# Fitting a nanobody to the loops of a bacterial acyltransferase

How can a binder grip a surface that offers few large hydrophobic side chains? This site on UDP-3-O-[3-hydroxymyristoyl] glucosamine N-acyltransferase from Microbacteriaceae consists of loops rich in glycine, alanine and serine, interspersed with two aromatic rings, several arginines and a few acids. A binder must cover exposed backbone and charged groups while compensating for the water it displaces.

Target sequence: MQKVYEDVESDAGEVTRYRKHGNGKGYVALKATAHATSEIVETAYVEPGAEIAAGVYIGAGSWIDRDAFVAAGAFIGSNVHIGRSASVGRSARIGSGSRIGDGVRVADGVRIPRDSVVQDDVLGEVARAA

Starting nanobody: QVQLQESGGGLVQAGGSLRLSCAAAGRTDSIFRMGWFRQAPGKEREFVGTMRWKYGITYYADSVKGRFIISRDNAKNTVYLQMNSLKPEDTAVYYCAALVPDDDGYDATDYWGQGTQVTVSS

Predicted complex (target, then binder):
């Protein structure tokens, strides 16, 4: 297996090294963790300190920011930003195009509709009619 | 499209057991997860537990952990909820839910069953 690393320099000069995740082609920072059963699609990024638990799916273009936690079985759609230190509960669903603010907690099983901007904790189910 | 049909609800004494079933029909080959939610009168629908379909891994709400068990029959696209040591506070309409990725892979759609009533008497 050929290992591929990507180094990214921040505006402050800090360099972050990423590896390609074995289940999908998404990038996971060396200082992040991602369970082998998580699927992280190409062009998604997982930042340092973040933890991706078992059975998670992270769609293309999504960005899991520093120290965020995505609990087991959660579905993260495409082009989602999970803010710094935010947490996404077990089996939650974050609809594509959504932005979850820094430090926000999304409870287990919560469903966030596509294109949502969530800046406060969501402790109960949020549904959107089709 | 996916259609979900729950069965197995009913009236049971506290301390008893009940098994719910949910059969999926339609486009079932790409189910991401299937599981259970419940809604008591006057309350929001709450997470009970789910199974990540590809891996068979199960996750439960703290209020039911150790008492409820999710299992499946892959040949029938069916998920089960075995409810043991039932309490009056478990009384609710139980809904089967499935999350299915869209054809284009951009997002996913939640599908819900009609619900089955579980009533636990003291």
């Amino acid at each position: 297996m050929q290992k591929v690393y990507e180094d990214v320099e921040s505006d402050a000069g800090e360099v972050t090294r990423y590896r390609k995740h074995g289940n999908g082609k998404g990038y996971v920072a060396l200082k992040a963790t991602a369970h082998a059963t998580s699927e992280i699609v190409e062009t998604a990024y997982v930042e340092p300190g973040a933890e991706i638990a078992a059975g998670v799916y992270i769609g293309a273009g999504s960005w899991i920011d520093r120290d965020a936690f995505v609990a087991a079985g959660a579905f993260i759609g495409s082009n989602v930003h999970i803010g710094r230190s935010a947490s996404v509960g077990r089996s939650a669903r974050i609809g594509s195009g959504s932005r979850i603010g820094d430090g926000v907690r999304v409870a287990d099983g919560v469903r966030i509709p596509r294109d949502s901007v969530v800046q406060d904790d969501v402790l109960g189910e949020v549904a959107r009619a089709a | 499209q996916v259609q979900l049909q729950e069965s197995g609800g009913g009236l049971v004494q506290a301390g008893g057991s009940l098994r719910l079933s949910c059969a999926a029909a339609g486009r079932t080959d790409s189910i991401f997860r299937m599981g259970w939610f419940r809604q008591a009168p006057g309350k929001e629908r709450e997470f009970v537990g789910t199974m990540r379909w590809k891996y068979g891994i199960t996750y439960y709400a703290d209020s039911v952990k150790g008492r409820f068990i999710i299992s499946r029959d892959n040949a029938k696209n069916t998920v089960y909820l075995q409810m043991n040591s039932l309490k009056p506070e478990d009384t609710a309409v139980y809904y089967c839910a499935a999350l299915v990725p869209d054809d284009d892979g951009y997002d996913a759609t939640d599908y819900w069953g009609q619900g089955t009533q579980v009533t636990v008497s003291s």

All structures and binding outcomes here come from computational prediction, not experiment. Numbering is sequential along each chain, without an antibody numbering scheme, and residues belong to the nanobody unless marked as the target's. Each variant is built from, and compared with, the best design so far, called the template.

## P101G

P101, in CDR3, only grazes target F75. With glycine here, the nanobody is predicted to bind far worse, and no reliable pose emerges. Glycine removes the side chain and frees the backbone, which may unsettle the loop.

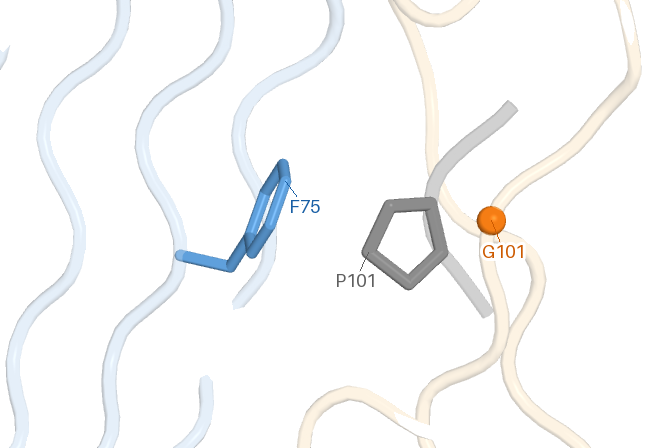
P101G beside target F75, with the old side chain in gray, the new one in orange and target residues in blue. These views use one predicted model apiece and draw its polar contacts as dashes; the description keeps to bonds found in a majority of the models.

## S30N/P101Y

S30, in CDR1, has no consistent target contact, and P101 has just its light touch on target F75. This variant is superior by the score and becomes the template. N30 stays out of the interface, whereas Y101 packs against target Y57 and F75. Covering both aromatic rings plausibly explains the gain, though neither replacement is tested alone.

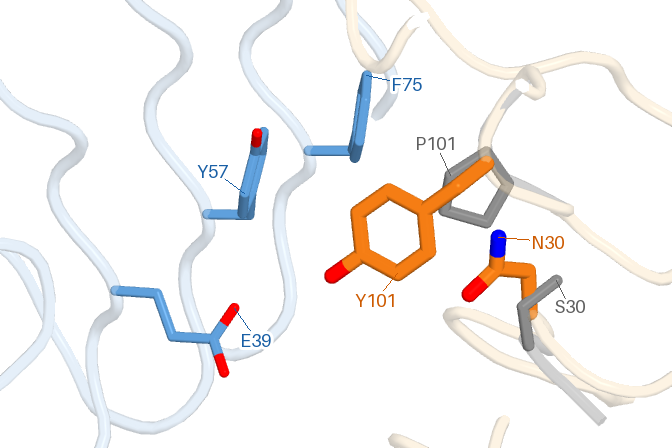
S30N/P101Y with target E39, Y57 and F75.

## Y106H

In CDR3, Y106 packs against target S78 and S96 and hydrogen-bonds to both through its backbone. Histidine is far inferior by the score. It keeps those bonds and adds another to target S78, but loses the packing. A smaller, more polar ring apparently covers these serines poorly.

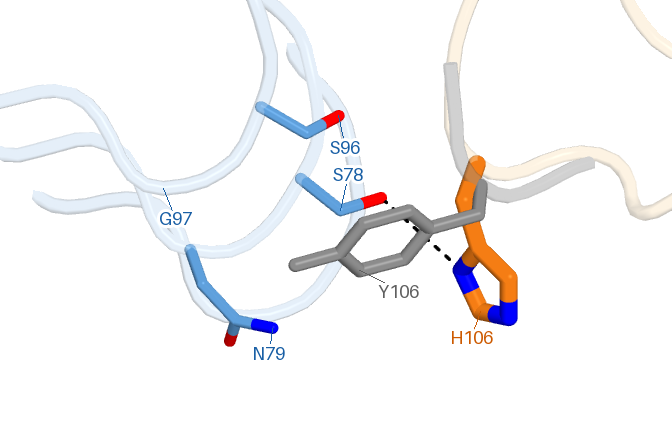
Y106H with target S78, N79, S96 and G97.

## A108E

A108, also in CDR3, rests against target F75, and its backbone hydrogen-bonds to target R93. The variant is predicted to bind much worse. E108 gains a salt bridge to target R114 and hydrogen bonds to target S96, yet the backbone bonds of both position 108 and Y106 disappear. The longer side chain probably displaces the loop.

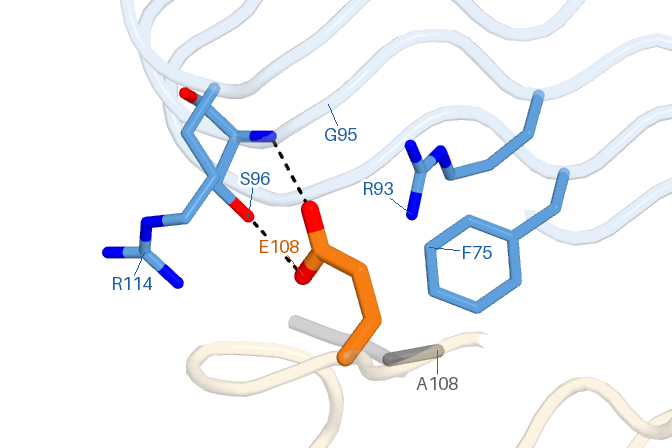
A108E among target F75, R93, G95, S96 and R114.

## G105N

G105, in CDR3, brushes target Y57 and S78. Asparagine makes the design far inferior by the score, with no dependable pose. Such faint contacts do not explain the drop; the loop may need glycine's small size or unusual backbone angles.

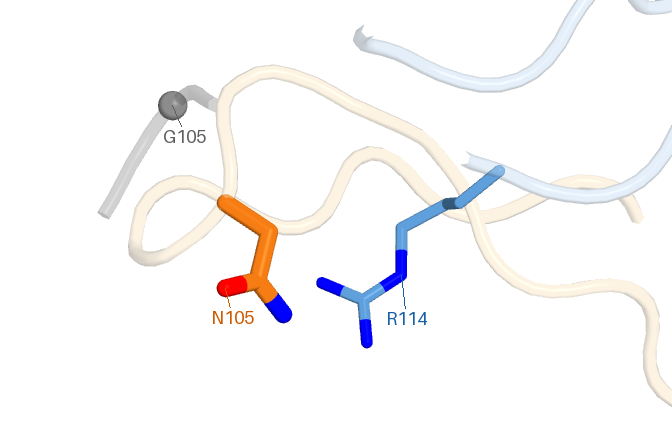
G105N laid onto the earlier design's pose, with target R114.

## R52H/W53M

In CDR2, R52 forms a salt bridge with target E39 and both packs against and hydrogen-bonds to target G55. W53 has no regular contact. The pair is predicted to bind worse. H52 retains only the packing, and M53 gains nothing. Lost polar contacts may contribute, but so may a change in how position 53 supports the loop.

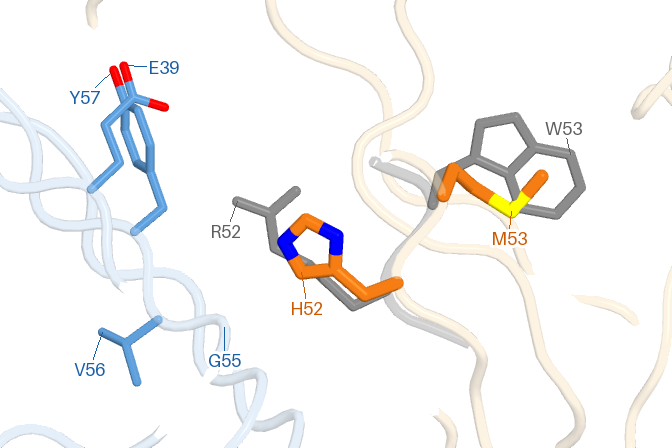
R52H/W53M with target E39, G55, V56 and Y57.

## Y106W

The template's Y106 lies against target S78 and S96. Tryptophan is inferior by the score, though less severely than histidine. It keeps backbone bonds to both serines but packs against target S78 and N79. Both substitute rings lose the packing on target S96, suggesting that tyrosine has the best-fitting shape.

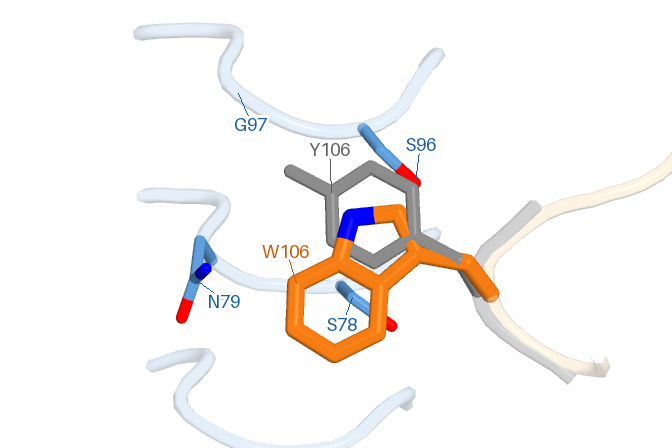
Y106W with target S78, N79, S96 and G97.

## Y59M

Y59, in CDR2, hydrogen-bonds to the backbone of target A54 and packs against target A72 and G73. The methionine variant is predicted to bind better and is carried forward. It gives up the hydrogen bond but keeps the packing, while Y55 gains contact with target E39 and I57 with target A54. A flexible side chain may let CDR2 settle more closely.

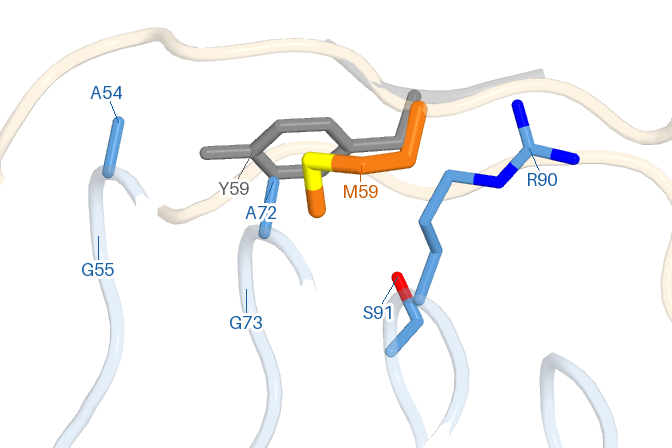
Y59M among target A54, G55, A72, G73, R90 and S91.

## R33S/T58A

R33, in CDR1, packs against target S91 and hydrogen-bonds to the backbone of target G73, S91 and A92. T58, in CDR2, makes no lasting contact. The variant is superior by the score and becomes the template. Neither new residue engages the target, so contacts do not explain the gain. Burying an arginine near an arginine-rich surface may have cost more than its bonds repaid, but T58A could also contribute.

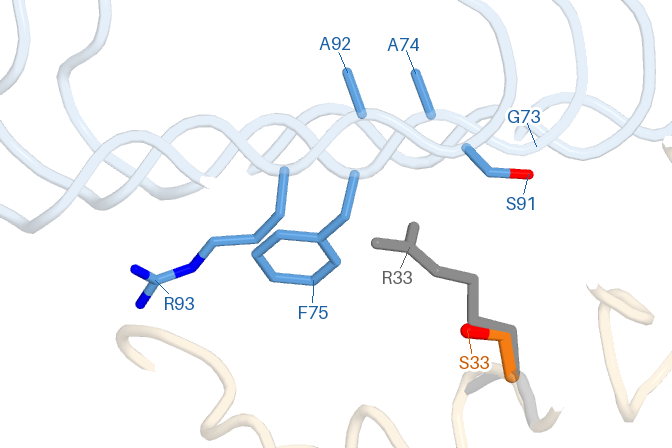
R33S with target G73, A74, F75, S91, A92 and R93.

## Y106T/D107L

Y106 now packs against target R114 as well as the two serines. Its neighbor D107 forms salt bridges with target R93 and R114 and hydrogen-bonds to target S96. Replacing both is predicted to weaken binding. T106 keeps only a backbone bond to target S96, and L107 loses steady contact. Removing either the ring or the charge could be responsible.

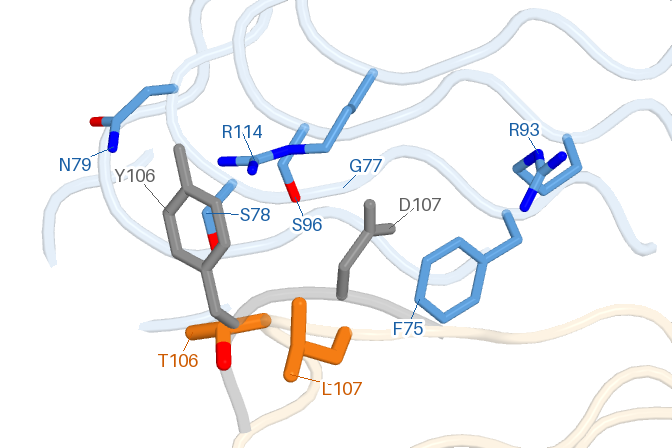
Y106T/D107L with target F75, G77, S78, N79, R93, S96 and R114.

## Y55F/D110G

Y55, in CDR2, hydrogen-bonds to target N23 and E39 and packs against target T37 and E39. D110, in CDR3, forms a salt bridge with target R111. This combination is inferior by the score. F55 packs as before but lacks the bonding hydroxyl, and G110 scarcely reaches target R111. Both polar losses probably matter, in unknown proportion.

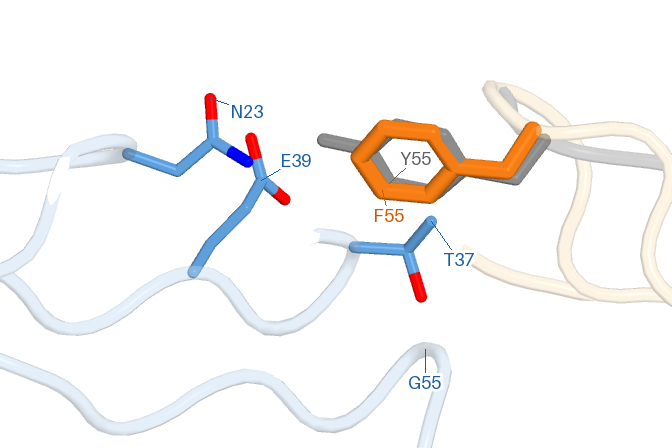
Y55F with target N23, T37, E39 and G55.

## F32W/D110T

F32, in CDR1, sits against target Y57, G73, A74 and F75, while D110 pairs with target R111. The variant is predicted to bind far worse and has no trustworthy pose. Tryptophan may crowd this patch, and threonine cannot form a salt bridge, but their effects cannot be separated.

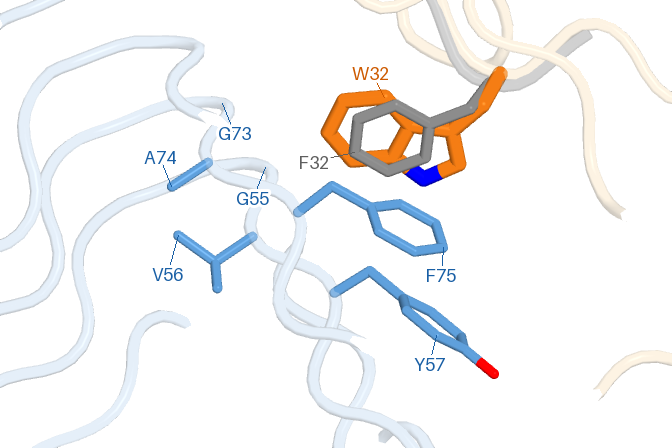
F32W with target G55, V56, Y57, G73, A74 and F75.

## I57V/D110P

I57, in CDR2, packs against target T37 and A54, and D110 again supplies the bridge to target R111. By the score, the result is far inferior. The shorter V57 loses regular contact, and P110 merely packs against the arginine. Lost reach, lost charge and proline's backbone constraint could all contribute.

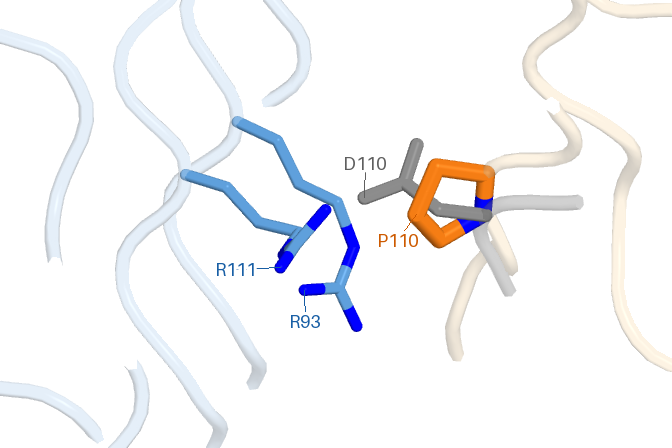
D110P with target R93 and R111.

## Y106T/A108Y

Y106 covers target S78, S96 and R114, while A108 touches target F75 and bonds to target R93. The pair is predicted to bind much worse. Y108 packs against target F75, R93 and G95, but its backbone bond is gone and T106 hardly meets target S78. As with A108E, bulk at 108 may dislodge the loop, here compounded by the missing ring at 106.

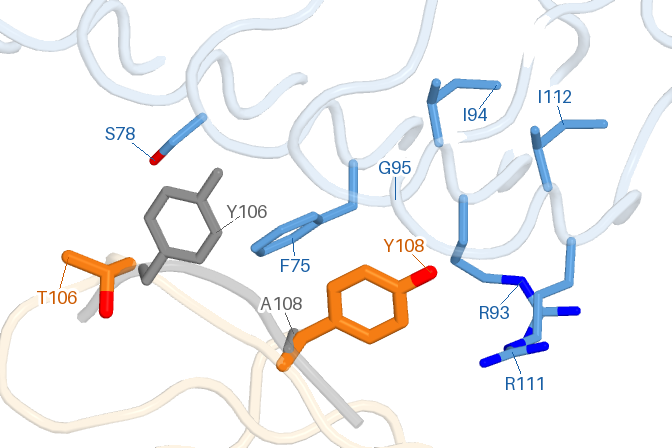
Y106T/A108Y with target F75, S78, R93, I94, G95, R111 and I112.

## M59T

M59 packs against target A72, G73 and R90. Threonine is about equal by the score, so the template stays. T59 trades packing on target G73 for a hydrogen bond to target S91, while the Y101 bond to target E39 and the D102 bridge to target R114 lapse. These changes seem to balance out.

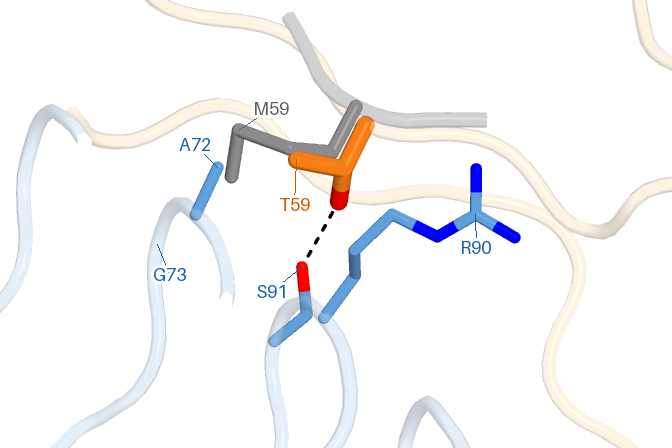
M59T with target A72, G73, R90 and S91.

## F32Y/I57Q

F32 lies on the patch around target Y57 and F75, and I57 on target T37 and A54. The variant is inferior by the score. Y32 adds hydrogen bonds to the backbone of target G55, Y57, G73 and A74 but stops packing on the last two. Q57 retains only target A54. The new bonds may not repay the burial of polar groups and the lost packing.

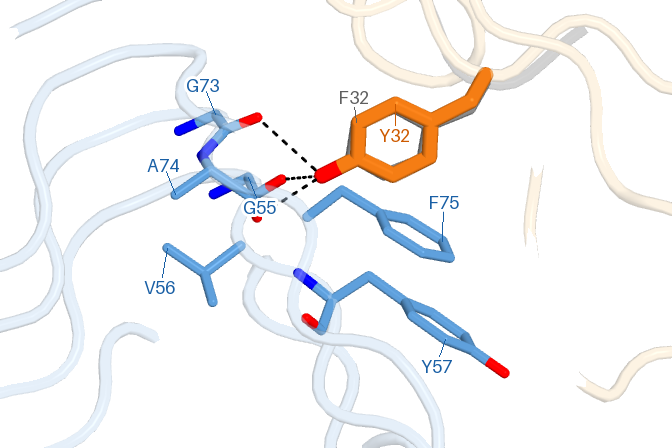
F32Y with target G55, V56, Y57, G73, A74 and F75.

## R52Q/M59Y

R52 engages target E39 and G55, and M59 touches target A72, G73 and R90. Predicted binding is essentially unchanged, and the template is kept. Q52 packs against target G55, and Y59 against target A72 and G73, while R52, K54 and Y55 all lose their polar links to target E39. The contacts do not explain this tolerance, which suggests that those links are dispensable in some settings.

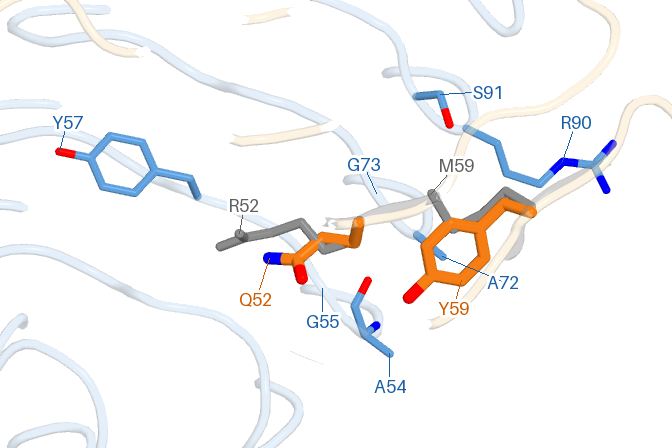
R52Q/M59Y with target A54, G55, Y57, A72, G73, R90 and S91.

## The resulting design

The best design carries S30N/R33S/T58A/Y59M/P101Y. It is predicted to bind far better than the starting nanobody, with a confidently modelled interface.

Final nanobody: QVQLQESGGGLVQAGGSLRLSCAAAGRTDNIFSMGWFRQAPGKEREFVGTMRWKYGIAMYADSVKGRFIISRDNAKNTVYLQMNSLKPEDTAVYYCAALVYDDDGYDATDYWGQGTQVTVSS

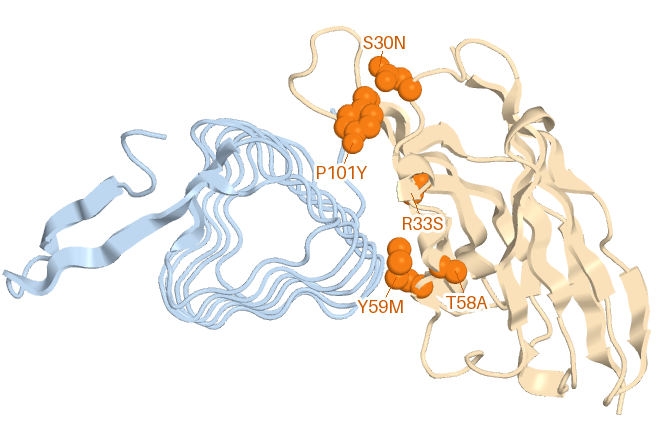
The final complex, with the target pale blue, the nanobody pale orange and changed side chains as orange spheres.

## What this target wants from a binder

The predictions favor aromatic cover for target Y57 and F75, supplied by F32 and Y101, and a CDR3 that lies close against target S78 and S96. That loop does best with glycine at 105, tyrosine at 106 and a small alanine at 108. Acids at 107 and 110 complement target R93, R111 and R114, although the evidence for them comes only from paired replacements.

In CDR2, the favored design keeps the hydroxyl of Y55 and the hydrophobic reach of I57. Position 59 accepts methionine or threonine, and the need for arginine at 52 is uncertain. Serine at 33, introduced with alanine at 58, is favored over arginine. Framework residues F37, F47 and D62 also contact the target but remain untested.

The predictions argue against glycine at 101, added bulk at 105 or 108, and probably larger or more polar rings at 32. Extra hydrogen bonds and salt bridges are best avoided when they cost close packing or existing backbone bonds.